# Editing an antibody Fv against a peptidylprolyl isomerase

The target is a peptidylprolyl isomerase, or possibly one domain of it, an enzyme that interconverts the cis and trans forms of peptide bonds preceding proline.

Target: MGVPQLDGLEVVVLAEGTGTRETKRGDQIEVHYTGTLLDGTKFDSSRDPNRGDPLAFKVGSGQVIKGWDEGLLGMKVGEKRKLTISPELAYGNQAVGPIIKANSTLVFDTELVNIK

Starting Fv, heavy chain (HC) and light chain (LC): VH: DVQLQESGPSLVKPSQTLSLTCSVTGDSTGGYDPSWIRKFPGNRLEYMGYVLFFGSTYYNPSLKSRISITRDTSKNQYYLDLNSVTTEDTATYYCANFDLDYWGQGTLVTVSA VL: DIVLTQSPATLSVTPGNSVSLSCRASQSVDNGLHWYQQKSHESPRLLIKYASTLESGIPSRFSGSGSGTDFTLSINSVETEDFGMYFCQQSYGAFFTFGGGTKLEIK

Structure prediction before any mutation:
Amino acid sequence: MGVPQLDGLEVVVLAEGTGTRETKRGDQIEVHYTGTLLDGTKFDSSRDPNRGDPLAFKVGSGQVIKGWDEGLLGMKVGEKRKLTISPELAYGNQAVGPIIKANSTLVFDTELVNIK
Amino acid sequence: DVQLQESGPSLVKPSQTLSLTCSVTGDSTGGYDPSWIRKFPGNRLEYMGYVLFFGSTYYNPSLKSRISITRDTSKNQYYLDLNSVTTEDTATYYCANFDLDYWGQGTLVTVSA
Amino acid sequence: DIVLTQSPATLSVTPGNSVSLSCRASQSVDNGLHWYQQKSHESPRLLIKYASTLESGIPSRFSGSGSGTDFTLSINSVETEDFGMYFCQQSYGAFFTFGGGTKLEIK
């Protein structure tokens, strides 16, 4: 079980992945996501019609918010996770755009598409 | 520590598009979602905008029709395009991390005929 | 937009004296107010984050106070290296803004 343990991060496995390889720090990965506030208000999705491509990044390396860098470790391709991320592991006391207010908890439904 | 570096032309003619690149390097922390800021002659700072690692963009309303900020996550580079420049866009342009505690050294762009 | 008004625009001081710089927000920014120093030909340097937290490496003669709409940067016993521009910046609103700056100069 590669689900990370960290105060302020809740990880729920929504669907199991396949194979034996799990994401580790420094891996280049591709992820689909949908982000919402706790109340369900959507602020972004990689699956929106004008997007479609998964987000590619190096996990565990500071290219994304801390809750992603920790919450997406130990994933197998095809695995889906719901991440509930406290403000301290996201944007803290800073507003981001018109929807994410200061001190917001963020929720991400994620799917690991690929480990390169 | 994150390191940011601006690059691009130092002279742009009126009515053209100013295009700059922010290259983000260094280990692990805080390098996502860099911002663009400019400093005018006379020491006024203006926050221009940013793009989030997951793609959403947010722009200063005073620049909204002229500004575009884009990213290439595979190169960890962020791009500023400012269209239809005038001499009033002469400024030193900075990129900085989202928390604004790491800044590039800045690049002076002069808009002159 | 959240407007930050800094006063005074220019502050002349003899080294060794103490000063306070004011930043007023047009609406509450909670503690989401930060202070920067910028000397000639340098990039801005973060001094104080979240109203009162001193950034690592910044001398203890700098301090910040306030919340909501009224904020103060204090410099106890100004040194010659402290002359330059000082800016406040808010990160609470949907879009970040800077104050107009206070120039600290030798009297």
């Amino acid at each position: 079980m590669g689900v990370p343990q960290l105060d302020g991060l809740e990880v729920v496995v929504l669907a199991e992945g396949t194979g034996t390889r799990e994401t580790k720090r420094g891996d280049q990965i591709e992820v689909h996501y949908t982000g919402t506030l706790l109340d369900g208000t959507k602020f972004d999705s990689s699956r929106d019609p004008n997007r479609g491509d998964p987000l590619a990044f190096k996990v565990g390396s500071g290219q994304v918010i801390k809750g992603w860098d920790e919450g997406l470790l130990g994933m197998k391709v095809g695995e889906k996770r719901k991440l509930t991320i406290s403000p301290e592991l996201a944007y803290g006391n800073q507003a981001v755009g018109p929807i994410i207010k200061a001190n917001s908890t963020l929720v991400f439904d994620t799917e690991l598409v690929n480990i390169k | 520590d994150v390191q940011l570096q601006e690059s691009g032309p130092s002279l742009v003619k009126p009515s053209q598009t100013l295009s700059l690149t922010c290259s983000v390097t260094g280990d692990s922390t805080g390098g996502y979602d860099p911002s663009w800021i400019r400093k005018f002659p006379g020491n006024r700072l203006e926050y221009m905008g940013y793009v989030l690692f997951f793609g959403s963009t947010y722009y200063n309303p005073s620049l909204k029709s002229r500004i575009s900020i884009t990213r290439d996550t595979s190169k960890n580079q962020y791009y500023l395009d400012l269209n239809s420049v005038t001499t009033e866009d002469t400024a030193t342009y900075y990129c900085a991390n989202f928390d604004l505690d790491y800044w590039g050294q800045g690049t002076l762009v002069t808009v002159s005929a | 937009d959240i407007v930050l008004t800094q006063s005074p625009a220019t502050l002349s001081v003899t080294p060794g004296n103490s000063v306070s710089l004011s930043c007023r927000a047009s609406q509450s920014v909670d503690n989401g107010l930060h202070w920067y120093q910028q000397k000639s030909h340098e990039s801005p340097r973060l001094l104080i984050k979240y109203a009162s937290t001193l950034e690592s490496g910044i001398p203890s003669r700098f301090s910040g106070s306030g919340s909501g709409t009224d904020f103060t940067l204090s410099i106890n016993s100004v040194e010659t290296e402290d002359f330059g521009m000082y800016f406040c910046q808010q990160s609470y609103g949907a879009f970040f803004t800077f104050g107009g700056g206070t120039k600290l100069e030798i009297k």

The site combines strand residues such as Tyr33, Phe43, Asp44, Leu55 and Phe108, the helical Trp68, and loops carrying Arg51, Gln63 to Ile65, and Tyr91 to Ile100. Numbering runs sequentially along each chain rather than following an antibody scheme. Binder residues are labelled HC or LC, and all others belong to the target.

Every structure and binding outcome here was predicted, and none was measured in an assay. Each mutant was built on the current lead, initially the starting Fv, and compared with it.

## HC Tyr32 to Pro, HC Gly55 to Arg, LC Phe96 to Trp

Together, these edits neither raised nor lowered predicted affinity. In CDR-H1, HC Pro32 kept the tyrosine's contacts with Gln63 and Val64 but lost Ile65. HC Arg55 in CDR-H2 formed a salt bridge with Asp53, while also sitting near the like charge of Arg51. LC Trp96 in CDR-L3 stayed against Gln94 and added a hydrogen bond to the Ala95 backbone. Gains and losses may have cancelled, and the lead stood.

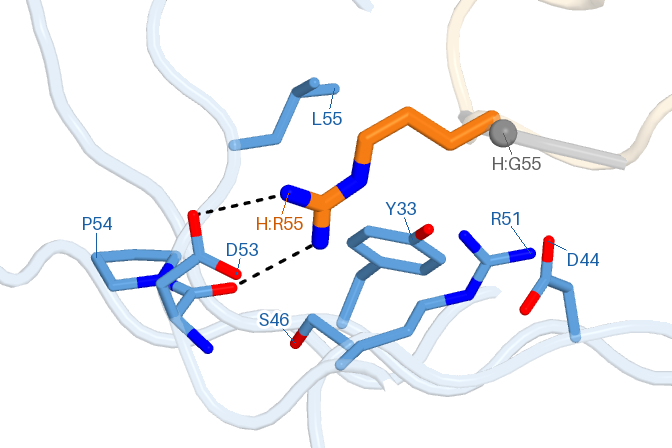
HC Gly55 to Arg near target Arg51, Asp53 and Leu55, with the old side chain gray, the new one orange and target residues blue. Here and below, any dashes link polar atoms that lie close in one sampled model; the text follows the consensus of the predictions, so the two can differ.

## HC Phe53 to Tyr, HC Phe54 to Met, HC Ser56 to Pro

This CDR-H2 trio seemed to hurt binding in the model and was dropped. HC Phe53 had nestled against Leu55, Val64, Ile65 and Trp68, whereas the tyrosine lay against Phe57 and Gln63 and hydrogen-bonded to the Ala56 backbone. HC Met54 took over much of the vacated patch, abandoning the old contacts with Tyr33, Phe43, Asp44 and Arg51. HC Pro56 touched Val96 but lost the serine's hydrogen bond to Asp44. The loop had apparently reseated itself less favorably.

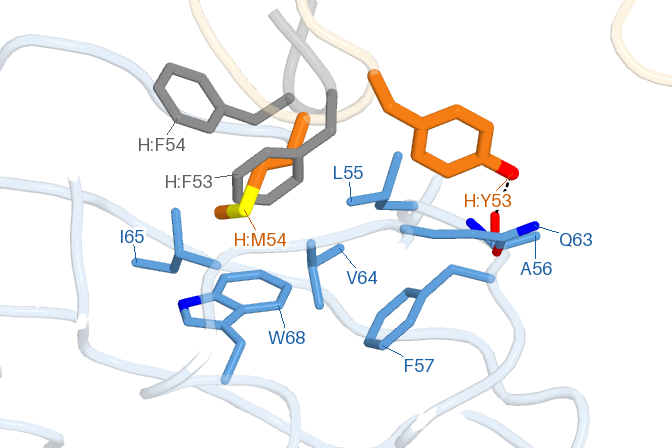
HC Phe54 to Met and HC Phe53 to Tyr with target Leu55, Phe57, Val64, Ile65 and Trp68.

## HC Phe53 to Tyr

Introducing this edit alone sharply lowered predicted affinity. The model could no longer place the binder reliably, so there were no new contacts to read. The phenylalanine's neighbors were largely nonpolar, and a hydroxyl there would probably lose its water without finding a good partner.

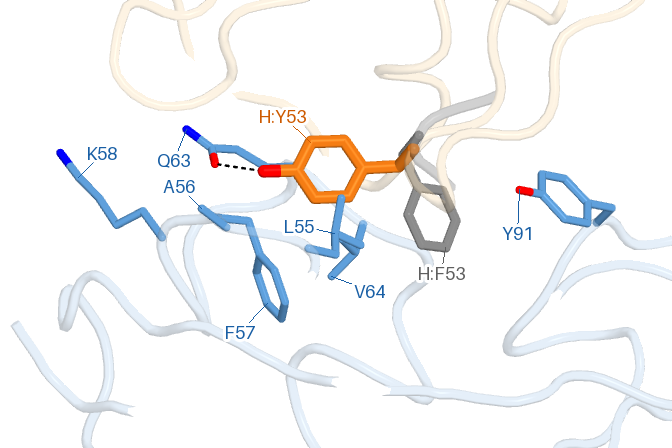
HC Phe53 to Tyr with target Leu55, Phe57, Val64 and Tyr91.

## HC Tyr32 to Glu

With this edit present, predicted binding was diminished. The glutamate kept contact with Gln63 but lost Val64 and Ile65, and HC Phe98 lost its contact with Tyr91. A carboxylate may be a poor fit beside this uncharged loop.

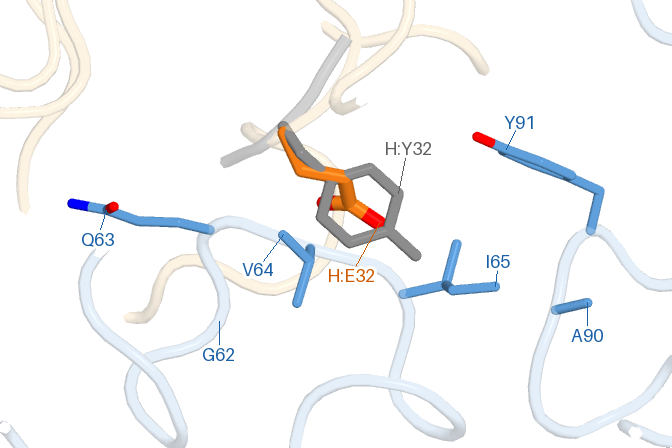
HC Tyr32 to Glu with target Gln63, Val64 and Ile65.

## HC Phe54 to Trp

In silico, this mutant's affinity improved, making it the current lead. Tryptophan preserved the contacts with Tyr33, Phe43 and Asp44, along with the hydrogen bonds from its backbone to Tyr33 and Arg51. It also reached Tyr91, Ile100 and Phe108. The larger ring probably filled this aromatic pocket more completely, outweighing the loss of the HC Ser56 hydrogen bond to Asp44.

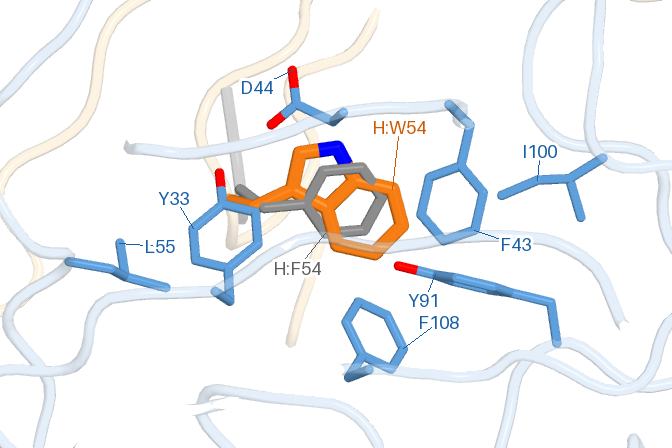
HC Phe54 to Trp among target Tyr33, Phe43, Tyr91, Ile100 and Phe108.

## HC Trp54 to His, HC Ser56 to Thr, HC Asp99 to Gly

When these edits were introduced, the predicted complex was much weaker, and no dependable binding mode emerged. Histidine is smaller and more polar than the tryptophan that had filled the pocket. HC Ser56 had only grazed Asp44, while HC Asp99 in CDR-H3 had hydrogen-bonded to Gln94. The pocket edit was a plausible cause, though it was not isolated.

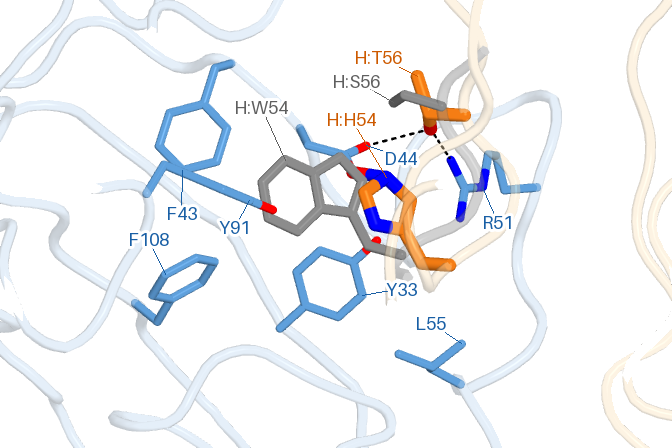
HC Trp54 to His and HC Ser56 to Thr with target Tyr33, Phe43, Asp44 and Tyr91.

## HC Trp54 to His, HC Tyr58 to Val, LC Ser91 to Ile

Relative to the current lead, this combination greatly lowered predicted affinity, again leaving the binder's position uncertain. HC Tyr58 in CDR-H2 had rested on Gly97 and Pro98, and LC Ser91 in CDR-L3 had brushed Gln94 and Ala95. Both rejected mutants shared HC His54, which strengthened the suspicion without clearing the other edits.

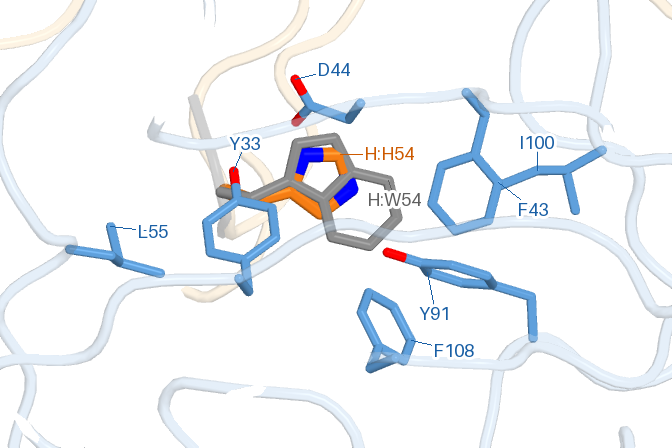
HC Trp54 to His with target Tyr33, Phe43, Tyr91 and Phe108.

## HC Ser28 to Gly, HC Asp99 to Phe, LC Gly32 to His

These edits seemed to help predicted binding, and all were carried forward. HC Phe99 exchanged a hydrogen bond to Gln94 for packing against Tyr91 and Gln94, while LC Ser91 gained hydrogen bonds to Gln94. LC His32 in CDR-L1 made light contact with Asn93 and Gln94, and HC Gly28 in CDR-H1 gave up a faint touch on Gly62. Covering Tyr91 while still satisfying Gln94 could explain the gain, but no single edit can take the credit.

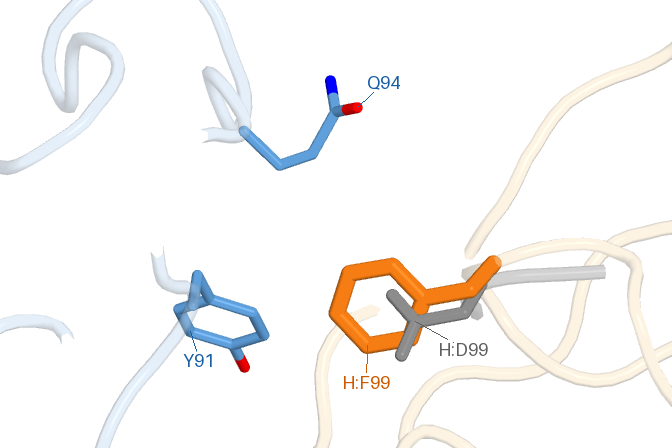
HC Asp99 to Phe beside target Tyr91 and Gln94.

## HC Leu52 to Asn

Introducing asparagine at this CDR-H2 position lowered computed affinity. Leucine had sat against Val96, whereas the amide only skimmed Val96 and Tyr91. HC Tyr50 also lost its hydrogen bond to the Gly97 backbone. A shorter, polar side chain presumably covered this greasy spot poorly.

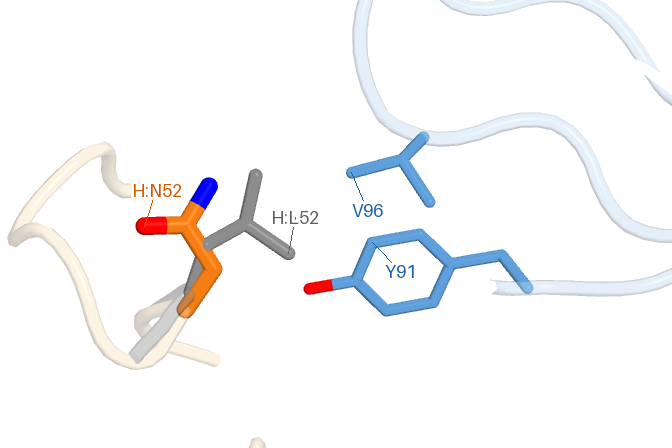
HC Leu52 to Asn near target Tyr91 and Val96.

## HC Leu52 to Phe, HC Phe98 to Trp

In the presence of this pair, modelled binding was greatly diminished. HC Phe52 reached Tyr91 and Ile100 as well as Val96, and HC Trp98 in CDR-H3 retained Tyr91, Gln94 and Val96. HC Phe99 lost Gln94, but that hardly explains so large a drop. Enlarging both residues against the same loop may have crowded it.

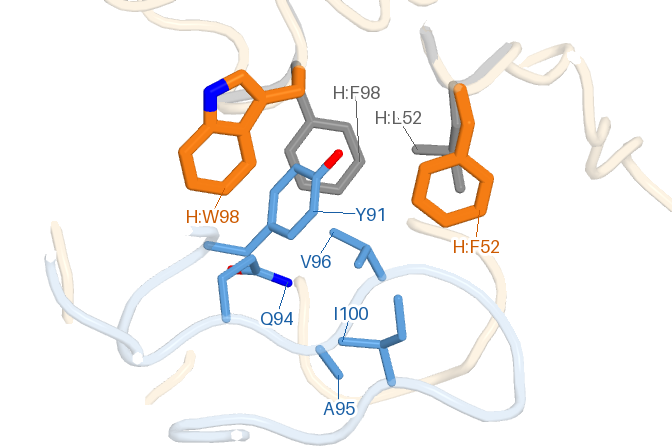
HC Phe98 to Trp and HC Leu52 to Phe with target Tyr91, Gln94, Val96 and Ile100.

## HC Phe53 to Leu

In silico, this mutant's affinity declined steeply. Leucine still met Leu55 and Val64 but no longer reached Ile65 or Trp68. Taken with the tyrosine result, this suggested that the patch needs a full aromatic ring without a polar tip.

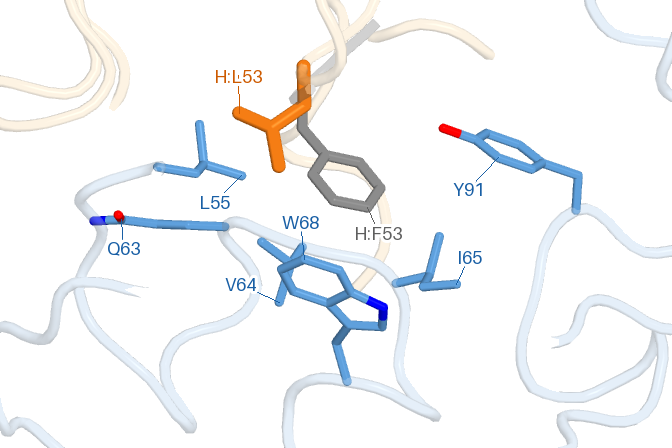
HC Phe53 to Leu with target Leu55, Val64, Ile65 and Trp68.

## HC Thr29 to Ser, HC Tyr32 to Gly

With these CDR-H1 edits, the predicted complex was tighter, and this mutant became the current lead. Neither residue at HC position 29 made lasting contact. HC Gly32 surrendered the tyrosine's packing against Gln63, Val64, Ile65 and Tyr91, and merely grazed Gly62 and Gln63. HC Trp54 also lost hydrogen bonds to Tyr33 and Asp44, so the contacts do not explain the gain. Since proline had been tolerated within a combination, the earlier glutamate may have suffered more from its charge than from the missing ring.

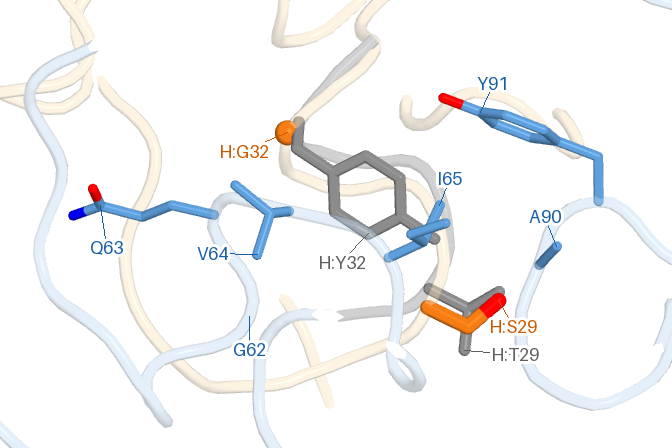
HC Tyr32 to Gly and HC Thr29 to Ser with target Gly62, Gln63, Val64 and Ile65.

## HC Gly30 to Thr, HC Tyr50 to Phe, HC Leu100 to Tyr

This set lowered predicted affinity relative to the current lead. HC Phe50 in CDR-H2 touched Val96 but, lacking a hydroxyl, lost the hydrogen bond to the Gly97 backbone. HC Thr30 in CDR-H1 came just within reach of Gly62, and HC position 100 in CDR-H3 stayed clear of the target. The lost bond was the most visible suspect.

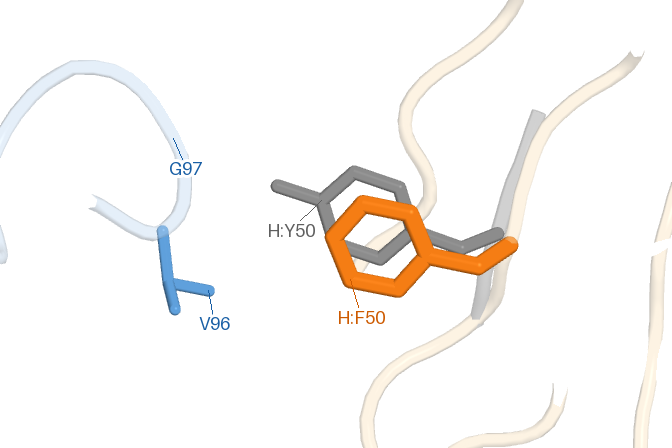
HC Tyr50 to Phe beside target Val96 and Gly97.

## HC Asp33 to Thr

This CDR-H1 edit appeared to hurt binding in the model. Aspartate had both leaned on Tyr91 and hydrogen-bonded to it, while threonine scarcely reached it. A carboxylate is a strong acceptor for a tyrosine hydroxyl, and the shorter side chain probably could not replace it.

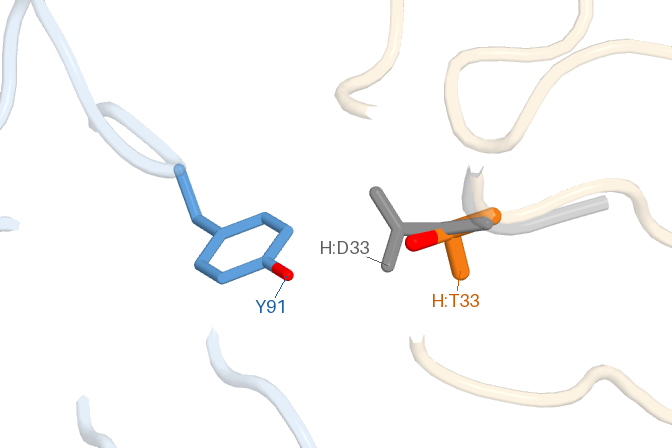
HC Asp33 to Thr beside target Tyr91.

## LC His32 to Tyr

Introducing tyrosine here reduced predicted affinity. In the current lead, histidine hydrogen-bonded to both the side chain and backbone of Asn93. Tyrosine kept the packing but lost those bonds, instead reaching Ala102 and bonding to Asn103. LC Ser91 lost its hydrogen bonds to Gln94 too, so the longer ring likely disturbed a small polar network.

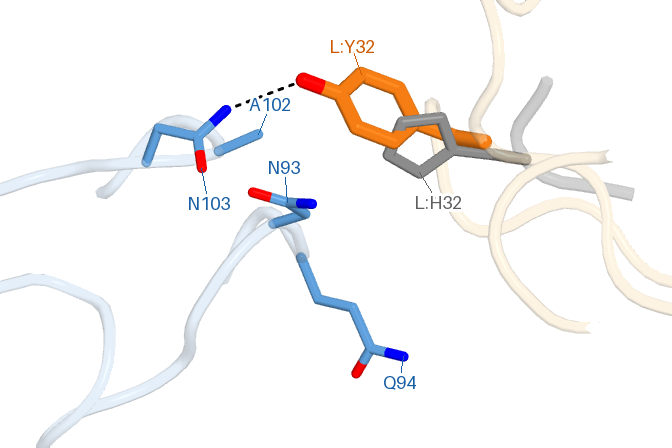
LC His32 to Tyr with target Asn93, Gln94, Ala102 and Asn103.

## HC Asp33 to Thr, HC Leu100 to Tyr, LC Phe95 to Leu

With these edits present, computed binding was diminished. HC Thr33 again lost the bond to Tyr91, and HC Phe98 lost contact with Val96. HC position 100 and LC position 95, in CDR-L3, made no steady contact before or after. The threonine edit had been unfavorable alone and could account for the result.

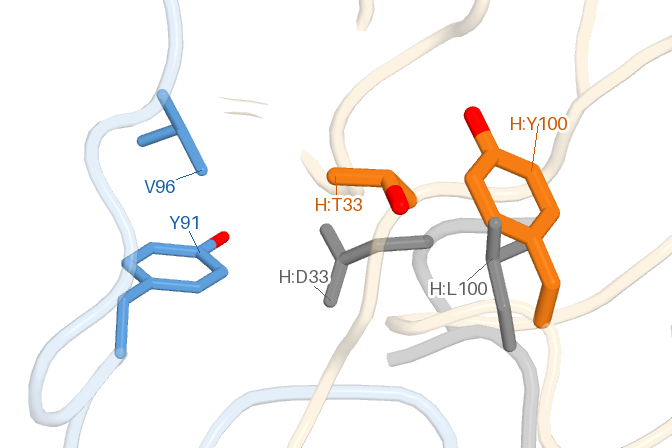
HC Asp33 to Thr and HC Leu100 to Tyr, with target Tyr91 and Val96.

## What this target wants from a binder

The best design carried HC Ser28 to Gly, HC Thr29 to Ser, HC Tyr32 to Gly, HC Phe54 to Trp, HC Asp99 to Phe and LC Gly32 to His. It was predicted to bind far better than the starting Fv, with a confidently modelled interface.

Final Fv: VH: DVQLQESGPSLVKPSQTLSLTCSVTGDGSGGGDPSWIRKFPGNRLEYMGYVLFWGSTYYNPSLKSRISITRDTSKNQYYLDLNSVTTEDTATYYCANFFLDYWGQGTLVTVSA VL: DIVLTQSPATLSVTPGNSVSLSCRASQSVDNHLHWYQQKSHESPRLLIKYASTLESGIPSRFSGSGSGTDFTLSINSVETEDFGMYFCQQSYGAFFTFGGGTKLEIK

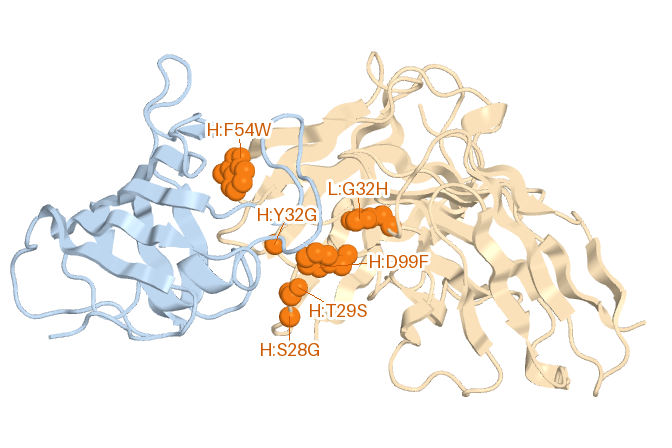
The whole final complex, with the target pale blue, the binder pale orange and side chains that differ from the start as orange spheres.

The predictions favored a pair of aromatic anchors in CDR-H2: HC Phe53 against Leu55, Val64, Ile65 and Trp68, and HC Trp54 among Tyr33, Phe43, Tyr91 and Ile100. Around Tyr91 and Val96, they favored nonpolar cover from HC Leu52, HC Phe98 and HC Phe99.

They also favored specific hydrogen bonds: HC Asp33 to Tyr91, HC Tyr50 to the Gly97 backbone, LC His32 to Asn93 and LC Ser91 to Gln94. HC position 32 could be as small as glycine. The evidence for HC positions 32, 50, 98 and 99 and LC position 91 rested largely on combined edits.

The predictions argued against a hydroxyl or a smaller side chain at HC position 53, and probably against histidine at HC position 54. They also disfavored asparagine at HC position 52, glutamate at HC position 32, threonine at HC position 33, tyrosine at LC position 32, and enlarging HC positions 52 and 98 together.